How does a small helical protein get a grip on a surface made of strands and loops? On this target, deoxyuridine 5'-triphosphate nucleotidohydrolase from Archaeoglobales, the site mixes aromatic rings with charged side chains and polar backbone groups. A binder has to cover the greasy parts while compensating the polar ones for the water they lose.

The target sequence: MCVLTSSEIKERIERDGLIRDYIDLDVQLQPNGFDCTLRSIARIRGVGRVDFDNKERKIPEVEEIDFQNWVYLPRGVYRAYINEVIKLSDDLMAIGRPRSSIVRCGANILTAVWDAGYEGRSEVSLVVYNDLGLWLKRNARIMQLIFLRLKSKTNIYSGIYKYENI

The starting design, a 66-residue minibinder: SDEDRTDRQLLRAVRQAADLVRDEENGDLELAEAAYDQVQKYGGDTPNGERARALARSLLAYARQR

Predicted structure:
């Protein structure tokens, strides 16, 4: 299992459409990952429920924060939406980590795993720990995705988030 | 209250924006506009909300002159 390099990510973009709707490929490609960009941000409104078989699952509603270019985010937890559409074939998965600039500003990006076969415009949590808050710009690079080649093909993601926000 | 907490946070945000705008050689009009917009959209009627609006207006005027 190998982490995809910058050139391998670029090849998969061209060949398979691994990533779409990016702003500037040369800026967003990293040596061993890809920087995703902020599309929009929302406040989480309500209580959620999580169970074993998802029969009682409830995902809380969100309230989008209206802003033009810069938004001020006090300490709190937010739903963040990226610009990019991620499309994983049956031989790739991904994980995400906050950009170091986000971490250095006293914030974090919390993600799930991107399963093989997932396709969507992903949602993540932005957590602002800094009591002084965070100024964040639309299209800021906020998260780096790392793509992992699976040793063999696997069954593809079929969950409710497939094709989200497309 | 949630309104008073929000207004204190907005005032702090505008003060921070003011520091950043004044440190820029050319002024950061875009950040000053954003600070003003956020206070207009989310600011309340508390004393801190009033202060935040006043500072945001002043900052925007300053940035526009640069």
């Amino acid at each position: 299992m190998c982490v995809l390099t910058s050139s391998e990510i670029k090849e998969r973009i061209e060949r398979d459409g691994l990533i779409r709707d990016y702003i500037d490929l040369d800026v967003q490609l990293q040596p061993n990952g890809f920087d995703c960009t902020l599309r929009s941000i929302a406040r989480i409104r309500g209580v959620g429920r999580v169970d074993f078989d998802n029969k009682e699952r409830k995902i809380p509603e969100v309230e989008e924060i209206d802003f033009q270019n810069w938004v001020y985010l006090p300490r709190g937890v937010y739903r963040a939406y990226i610009n990019e559409v991620i499309k994983l074939s049956d031989d790739l998965m991904a994980i995400g980590r906050p950009r170091s600039s986000i971490v250095r500003c006293g914030a974090n990006i919390l993600t799930a795993v991107w399963d093989a076969g997932y396709e969507g415009r992903s949602e993540v949590s932005l957590v602002v720990y800094n009591d002084l808050g965070l100024w964040l710009k639309r299209n800021a690079r906020i998260m780096q995705l790392i793509f992992l080649r699976l040793k063999s093909k696997t069954n593809i993601y079929s969950g409710i988030y497939k094709y989200e926000n497309i | 209250s949630d309104e008073d907490r929000t207004d204190r946070q907005l005032l702090r945000a505008v003060r921070q924006a003011a520091d950043l705008v004044r440190d820029e050689e050319n002024g950061d009009l875009e950040l000053a506009e954003a600070a003003y917009d956020q206070v207009q959209k989310y600011g309340g009627d508390t004393p801190n909300g009033e202060r935040a609006r006043a500072l945001a207006r002043s900052l925007l005027a300053y940035a526009r002159q640069r």

The binder's first helix lies against target Y72, P74, W135 and the loop holding D131 and L132. Its second helix meets target W70, W135, K137 and the loop running from I65 to N69. Each design below builds on the baseline, meaning the best design so far. All structures and outcomes here are computed, and none is measured.

Q: Binder A13, in the first helix, rests against target Y72 and W135. Is binding preserved in the A13→M design?

A: No, predicted binding is reduced, and alanine stays. The model finds no reliable placement for this design, perhaps because methionine needs more room than the two rings allow.

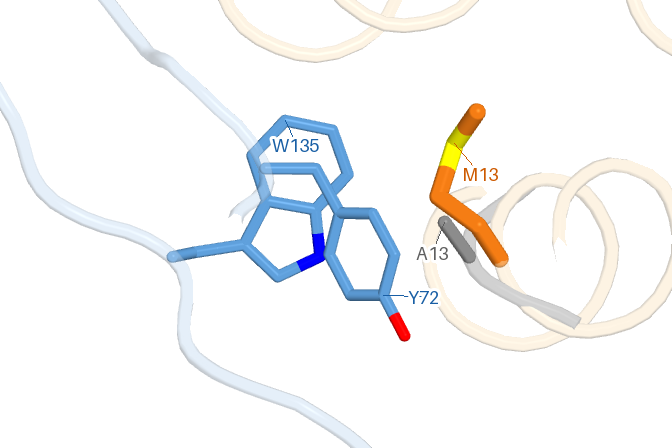
A13→M beside target Y72 and W135, with the old side chain in gray, the new one in orange and target residues in blue. Here and below, any dashes link polar atoms that lie close in one sampled model; the text follows the consensus of the predictions, so the two can differ.

Q: Binder D37, in the second helix, only grazes target D66, F67 and Q68. What's the likely effect of D37→H?

A: Likely a gain in binding. Histidine sits against all three loop residues and hydrogen-bonds to target D66, so it plausibly replaces repulsion between two acids with a useful partnership. Elsewhere, binder Q38 gains a hydrogen bond to the backbone of target Y72, while binder R12, A17 and A35 lose some packing. H37 joins the baseline.

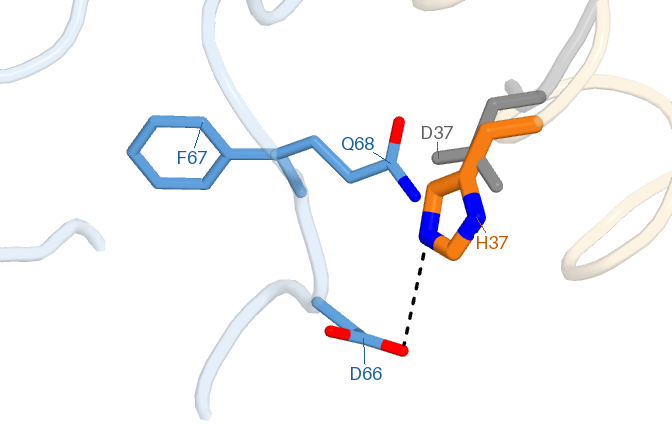
D37→H with target D66, F67 and Q68.

Q: Binder Y62, in the third helix, has no lasting contact with the target. With Y62→F, would the complex be more or less stable?

A: About equally stable, by prediction. Phenylalanine also stays clear of the target, so the missing hydroxyl probably matters little. The baseline keeps tyrosine.

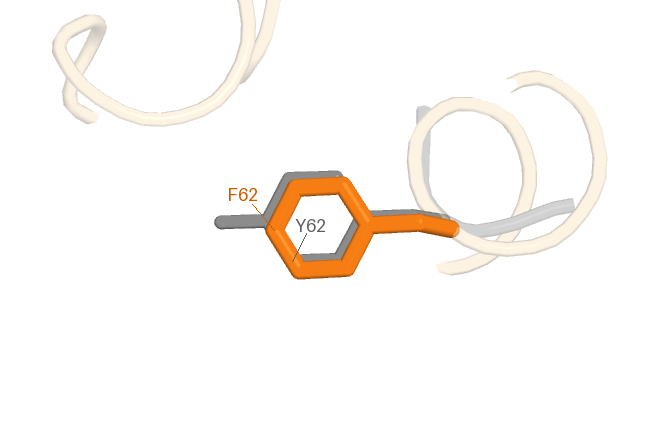
Y62→F, with no target residue near enough to draw.

Q: Back at binder A13, whose methyl group meets target Y72 and W135, is binding preserved with A13→L?

A: No, predicted binding falls sharply, and the change is dropped. There is no trustworthy structure to inspect, but leucine and methionine together suggest a space too tight for large side chains, even hydrophobic ones.

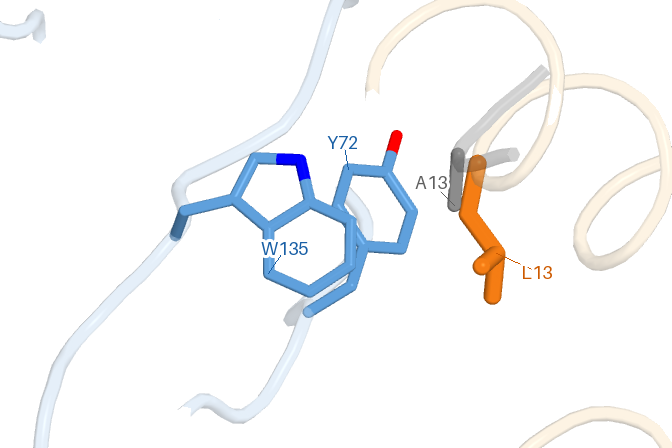
A13→L with target Y72 and W135.

Q: Binder L20 and R22 in the first helix, and E50 in the third, make no consistent target contact. What's the likely effect of combining L20→F, R22→E and E50→R?

A: Likely a gain in binding, and all three enter the baseline. F20 brushes target W135, and binder A17 regains its packing on that ring, while E22 and R50 stay out of the interface. Better cover for the tryptophan may help, but no single change can be credited.

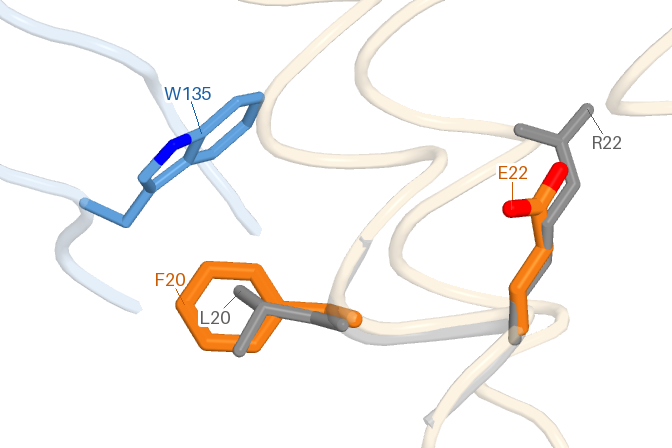
L20→F and R22→E, shown with target W135.

Q: Binder Q16 hydrogen-bonds to target W135 and the L132 backbone, binder F20 skims that same tryptophan, and binder H37 bonds to target D66. With Q16→I, F20→L and H37→D, would the complex be more or less stable?

A: Much less stable in the model, so the baseline stands. I16 leans on target L132 but cannot make glutamine's hydrogen bonds, and L20 and D37 make only glancing contact. Binder A13 loses its packing on target W135, although binder A35 gains some there and binder K41 forms a salt bridge with target D66. The lost hydrogen bonds are a plausible cause, but the three changes cannot be separated.

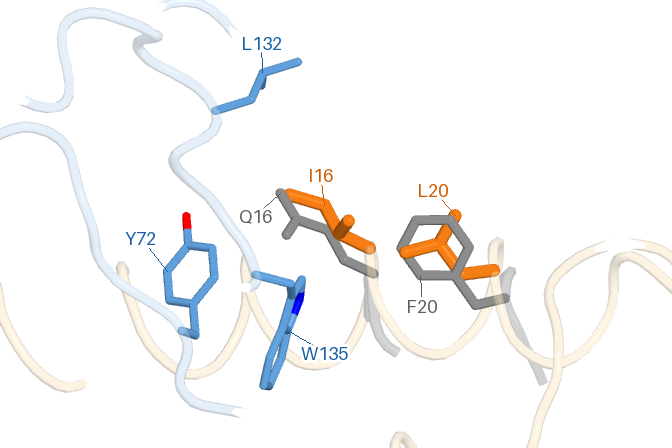
Q16→I and F20→L with target Y72, L132 and W135.

Q: Binder R12, in the first helix, donates a hydrogen bond to the backbone of target D131. Is binding preserved with R12→L?

A: No, it's predicted to be reduced. Leucine nestles against target L132, but the backbone bond is gone and binder A17 slips off target W135. The added hydrophobic contact apparently does not repay those losses, and arginine stays.

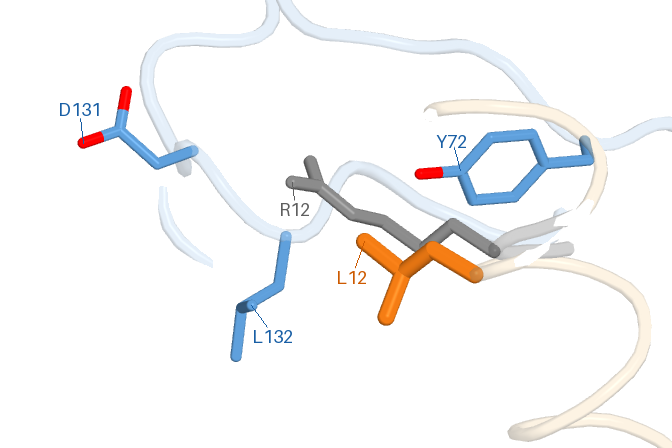
R12→L with target Y72, D131 and L132.

Q: What's the likely effect of R12→E, which puts an acid where the binder bonds to the backbone of target D131?

A: Likely a large loss in binding, with no dependable model of the complex. Glutamate cannot donate arginine's hydrogen bond, and its charge may be repelled by target D131. The baseline is unchanged.

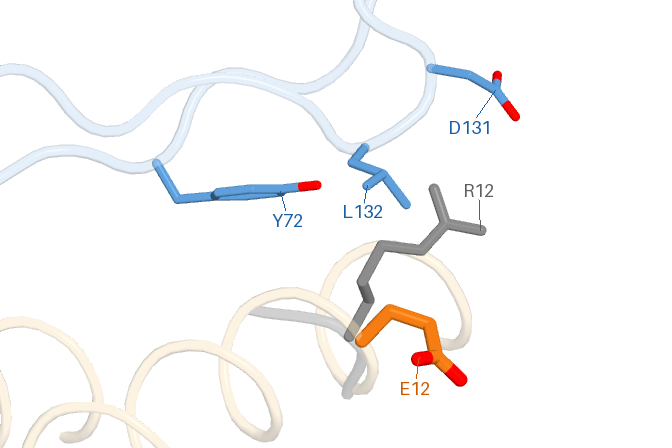
R12→E overlaid on the baseline's pose, with target Y72, D131 and L132.

Q: Binder Y42, in the second helix, lies against target I65 and hydrogen-bonds to the backbone of target D66. Binder H37 also engages that aspartate, and binder F20 grazes target W135. With F20→E, H37→R and Y42→R, would the complex be more or less stable?

A: Far less stable, by prediction, and none of the three is kept. The binder's position becomes uncertain. Trading three rings for flexible, charged side chains may cost packing, though this design cannot show which trade matters most.

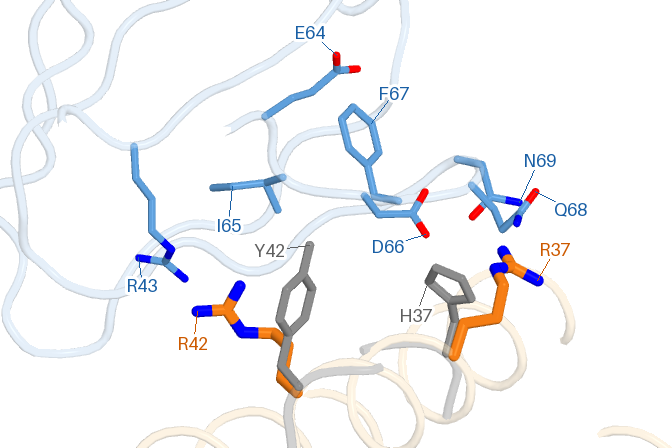
Y42→R and H37→R overlaid on the baseline's pose, with target R43 and E64 through N69.

Q: Binder Q38, in the second helix, contacts target V71 and Y72 and hydrogen-bonds to the latter's backbone. Is binding preserved with Q38→S?

A: No, computed binding is greatly reduced, and glutamine stays. No convincing arrangement emerges. Serine is polar too, but probably too short to reach the target strand.

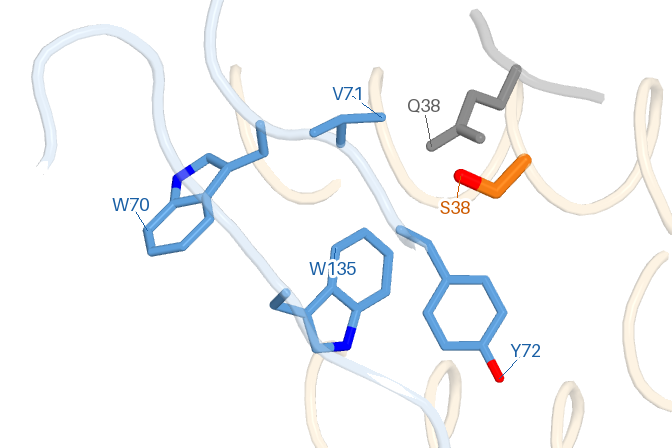
Q38→S with target W70, V71, Y72 and W135.

Q: What's the likely effect of Q38→F, at that same contact with target V71 and Y72?

A: Likely a large loss in binding, again without a reliable structure. Phenylalanine offers bulk but no side-chain hydrogen bond. Taken with serine, it suggests that the position needs both reach and polarity, and the baseline keeps Q38.

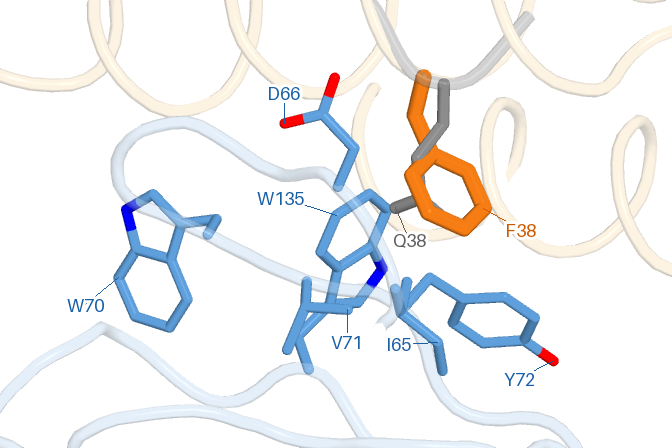
Q38→F with target I65, D66, W70, V71, Y72 and W135.

Q: Binder Q9, in the first helix, touches target P74, while binder H37 and Y42 hold the target loop at I65 and D66. With Q9→N, H37→N and Y42→K, would the complex be more or less stable?

A: It is expected to be much less stable, and the design is set aside. The model cannot place it with confidence. A shorter side chain at position 9 and the loss of two rings beside the loop could each contribute.

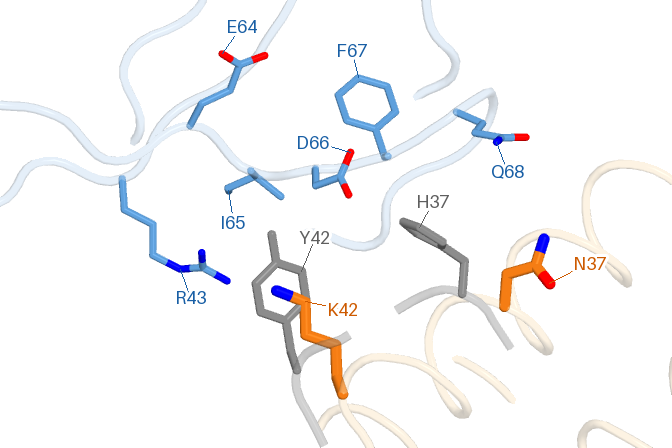
Y42→K and H37→N with target R43 and E64 through Q68.

Q: In the baseline, binder K41 on the second helix only just reaches target D66. Is binding preserved with K41→H?

A: Yes, predicted binding is essentially preserved. Histidine touches target D66 and hydrogen-bonds to it, yet the closer contact brings no clear benefit, and the contacts alone do not explain why. Lysine remains in the baseline.

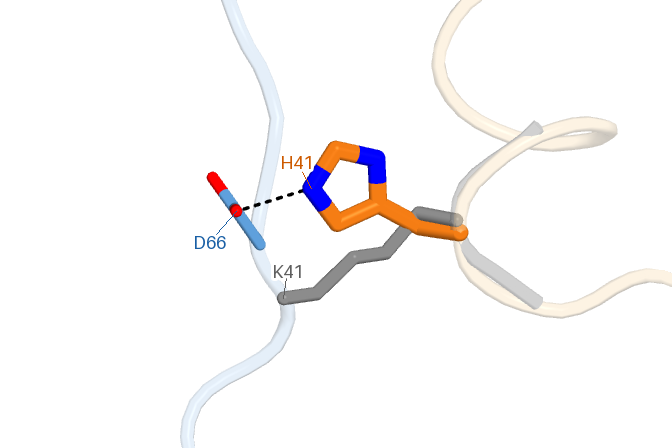
K41→H with target D66.

Q: Binder Y42 covers target I65 and bonds to the backbone of target D66. What's the likely effect of Y42→R by itself?

A: Likely a large loss in binding, with no well-defined complex, so tyrosine stays. Arginine can donate hydrogen bonds, but probably cannot match a rigid ring that covers isoleucine while positioning a hydroxyl. This change could be enough to explain the earlier triple design containing it, though that does not clear the other two.

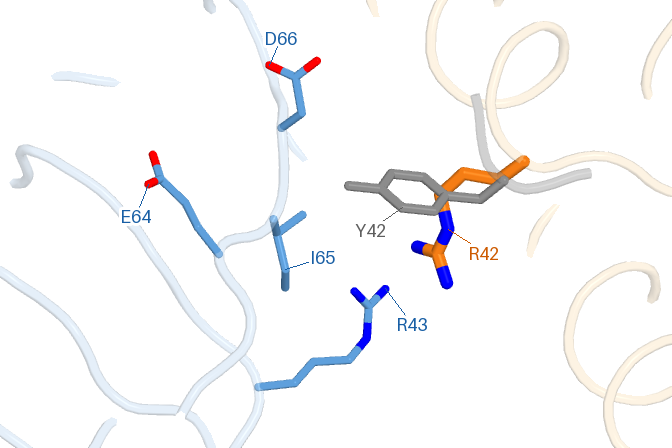
Y42→R with target R43, E64, I65 and D66.

Q: Binder A34, in the second helix, sits against target W70. If A34→S went into the binder, would the complex be more or less stable?

A: More stable in the model, and S34 joins the baseline. Serine keeps the tryptophan contact and adds hydrogen bonds to the backbone of target N69 and W70. Binder H37 also picks up packing on target F67, and binder K41 a salt bridge with target D66. The hydroxyl seems to satisfy nearby backbone groups while adding very little bulk.

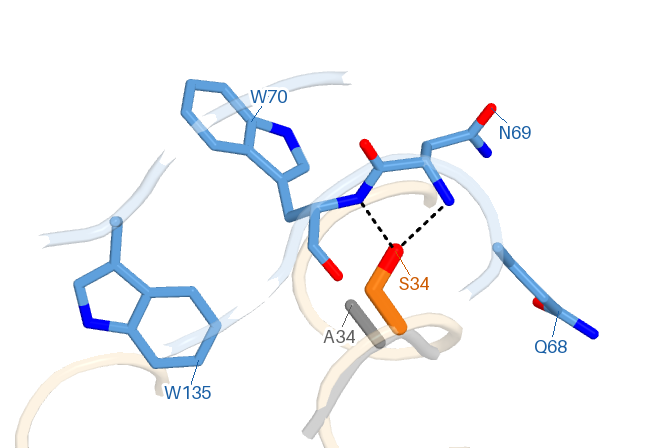
A34→S with target Q68, N69, W70 and W135.

Q: With S34 in place, binder R12 still bonds to the backbone of target D131. Is binding preserved with R12→E on this baseline?

A: No, predicted binding is reduced, though less severely than before, and arginine stays. Glutamate only skims target Y72 and L132, the backbone bond disappears, and binder K41 loses its salt bridge. S34 may cushion the loss, but every replacement at position 12 points to the value of arginine's hydrogen bond.

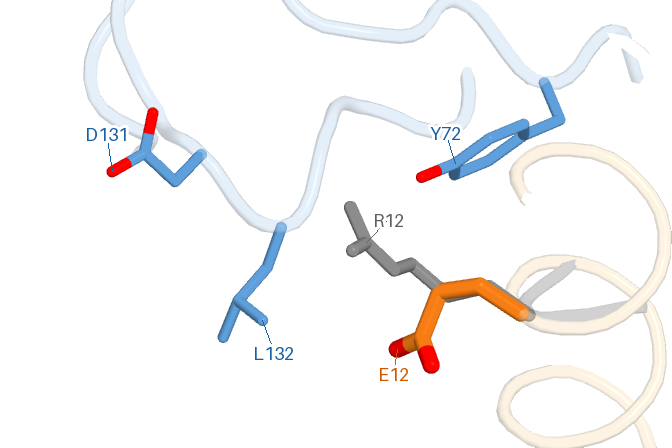
R12→E with target Y72, D131 and L132.

Q: Binder A17, in the first helix, presses against target W135. What's the likely effect of A17→M?

A: Likely a large loss in binding, so alanine is retained. Despite its size, methionine hardly touches the ring. Neighboring binder Q16 loses its hydrogen bonds to target L132 and W135, and binder K41 loses packing on target D66. The longer side chain may be wedging the helix away.

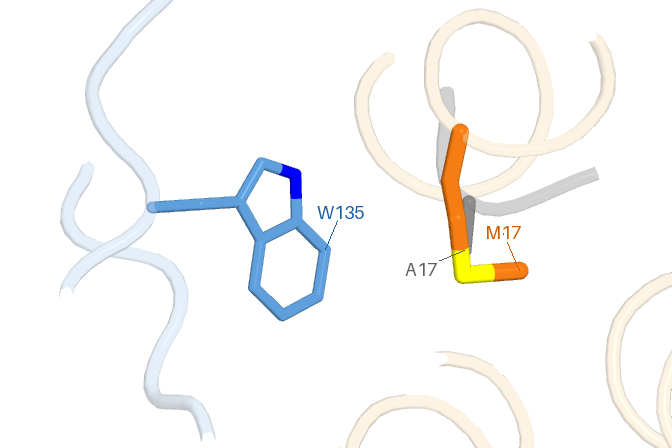
A17→M with target W135.

Q: Binder S34 touches target W70 and bonds to the target backbone at N69 and W70. With S34→L, would the complex be more or less stable?

A: Far less stable, by prediction, and serine stays. No credible docked structure results. Leucine cannot make serine's hydrogen bonds, but neither could the original alanine, so crowding probably adds to the cost.

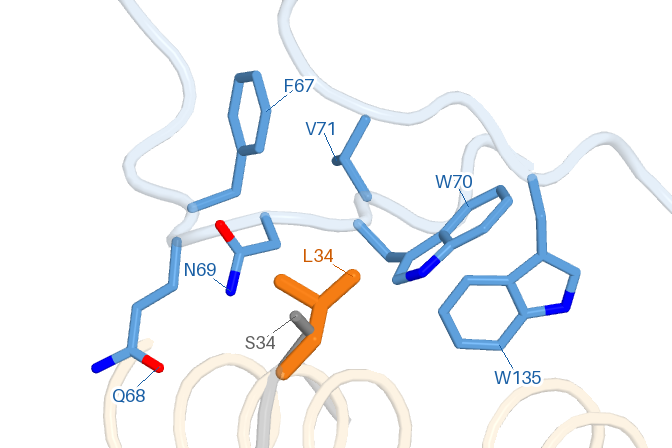
S34→L overlaid on the baseline's pose, with target F67 through V71 and W135.

The best design overall carries L20→F, R22→E, A34→S, D37→H and E50→R. It is predicted to bind far better than the starting design, and its interface is modelled with confidence.

Its sequence: SDEDRTDRQLLRAVRQAADFVEDEENGDLELAESAYHQVQKYGGDTPNGRRARALARSLLAYARQR

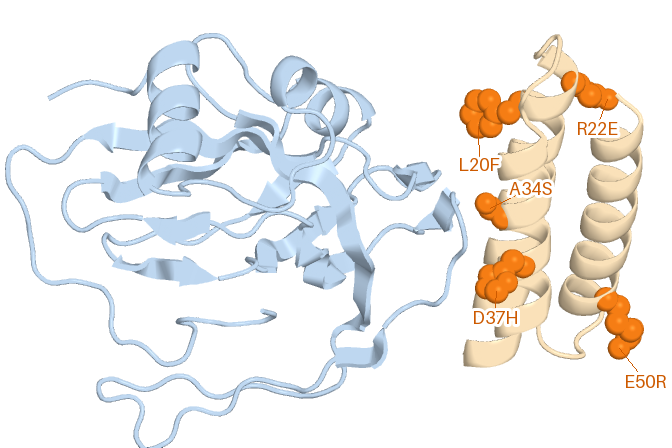
The whole final complex, with the target in pale blue, the binder in pale orange and side chains that differ from the start as orange spheres.

So what does this target want? The predictions favor small binder side chains against its aromatic rings: alanine at 13 and 17 beside target W135, and serine at 34 beside target W70. They also favor side chains that hydrogen-bond to the target's backbone. Binder R12 reaches target D131 this way, as Q16 does L132, S34 does N69 and W70, Q38 does Y72, and Y42 does D66 while covering I65.

Near the acidic target D66, the predictions prefer histidine to aspartate at binder position 37 and accept lysine or histidine at 41. Binder Q9, E30 and L31 complete the interface, but none is tested alone, and neither is Q16 or any of F20, E22 and R50. The changes to avoid, on these predictions, are bulky residues at 13, 17 or 34, leucine or an acid at 12, a short or nonpolar side chain at 38, and a flexible positive one in place of Y42.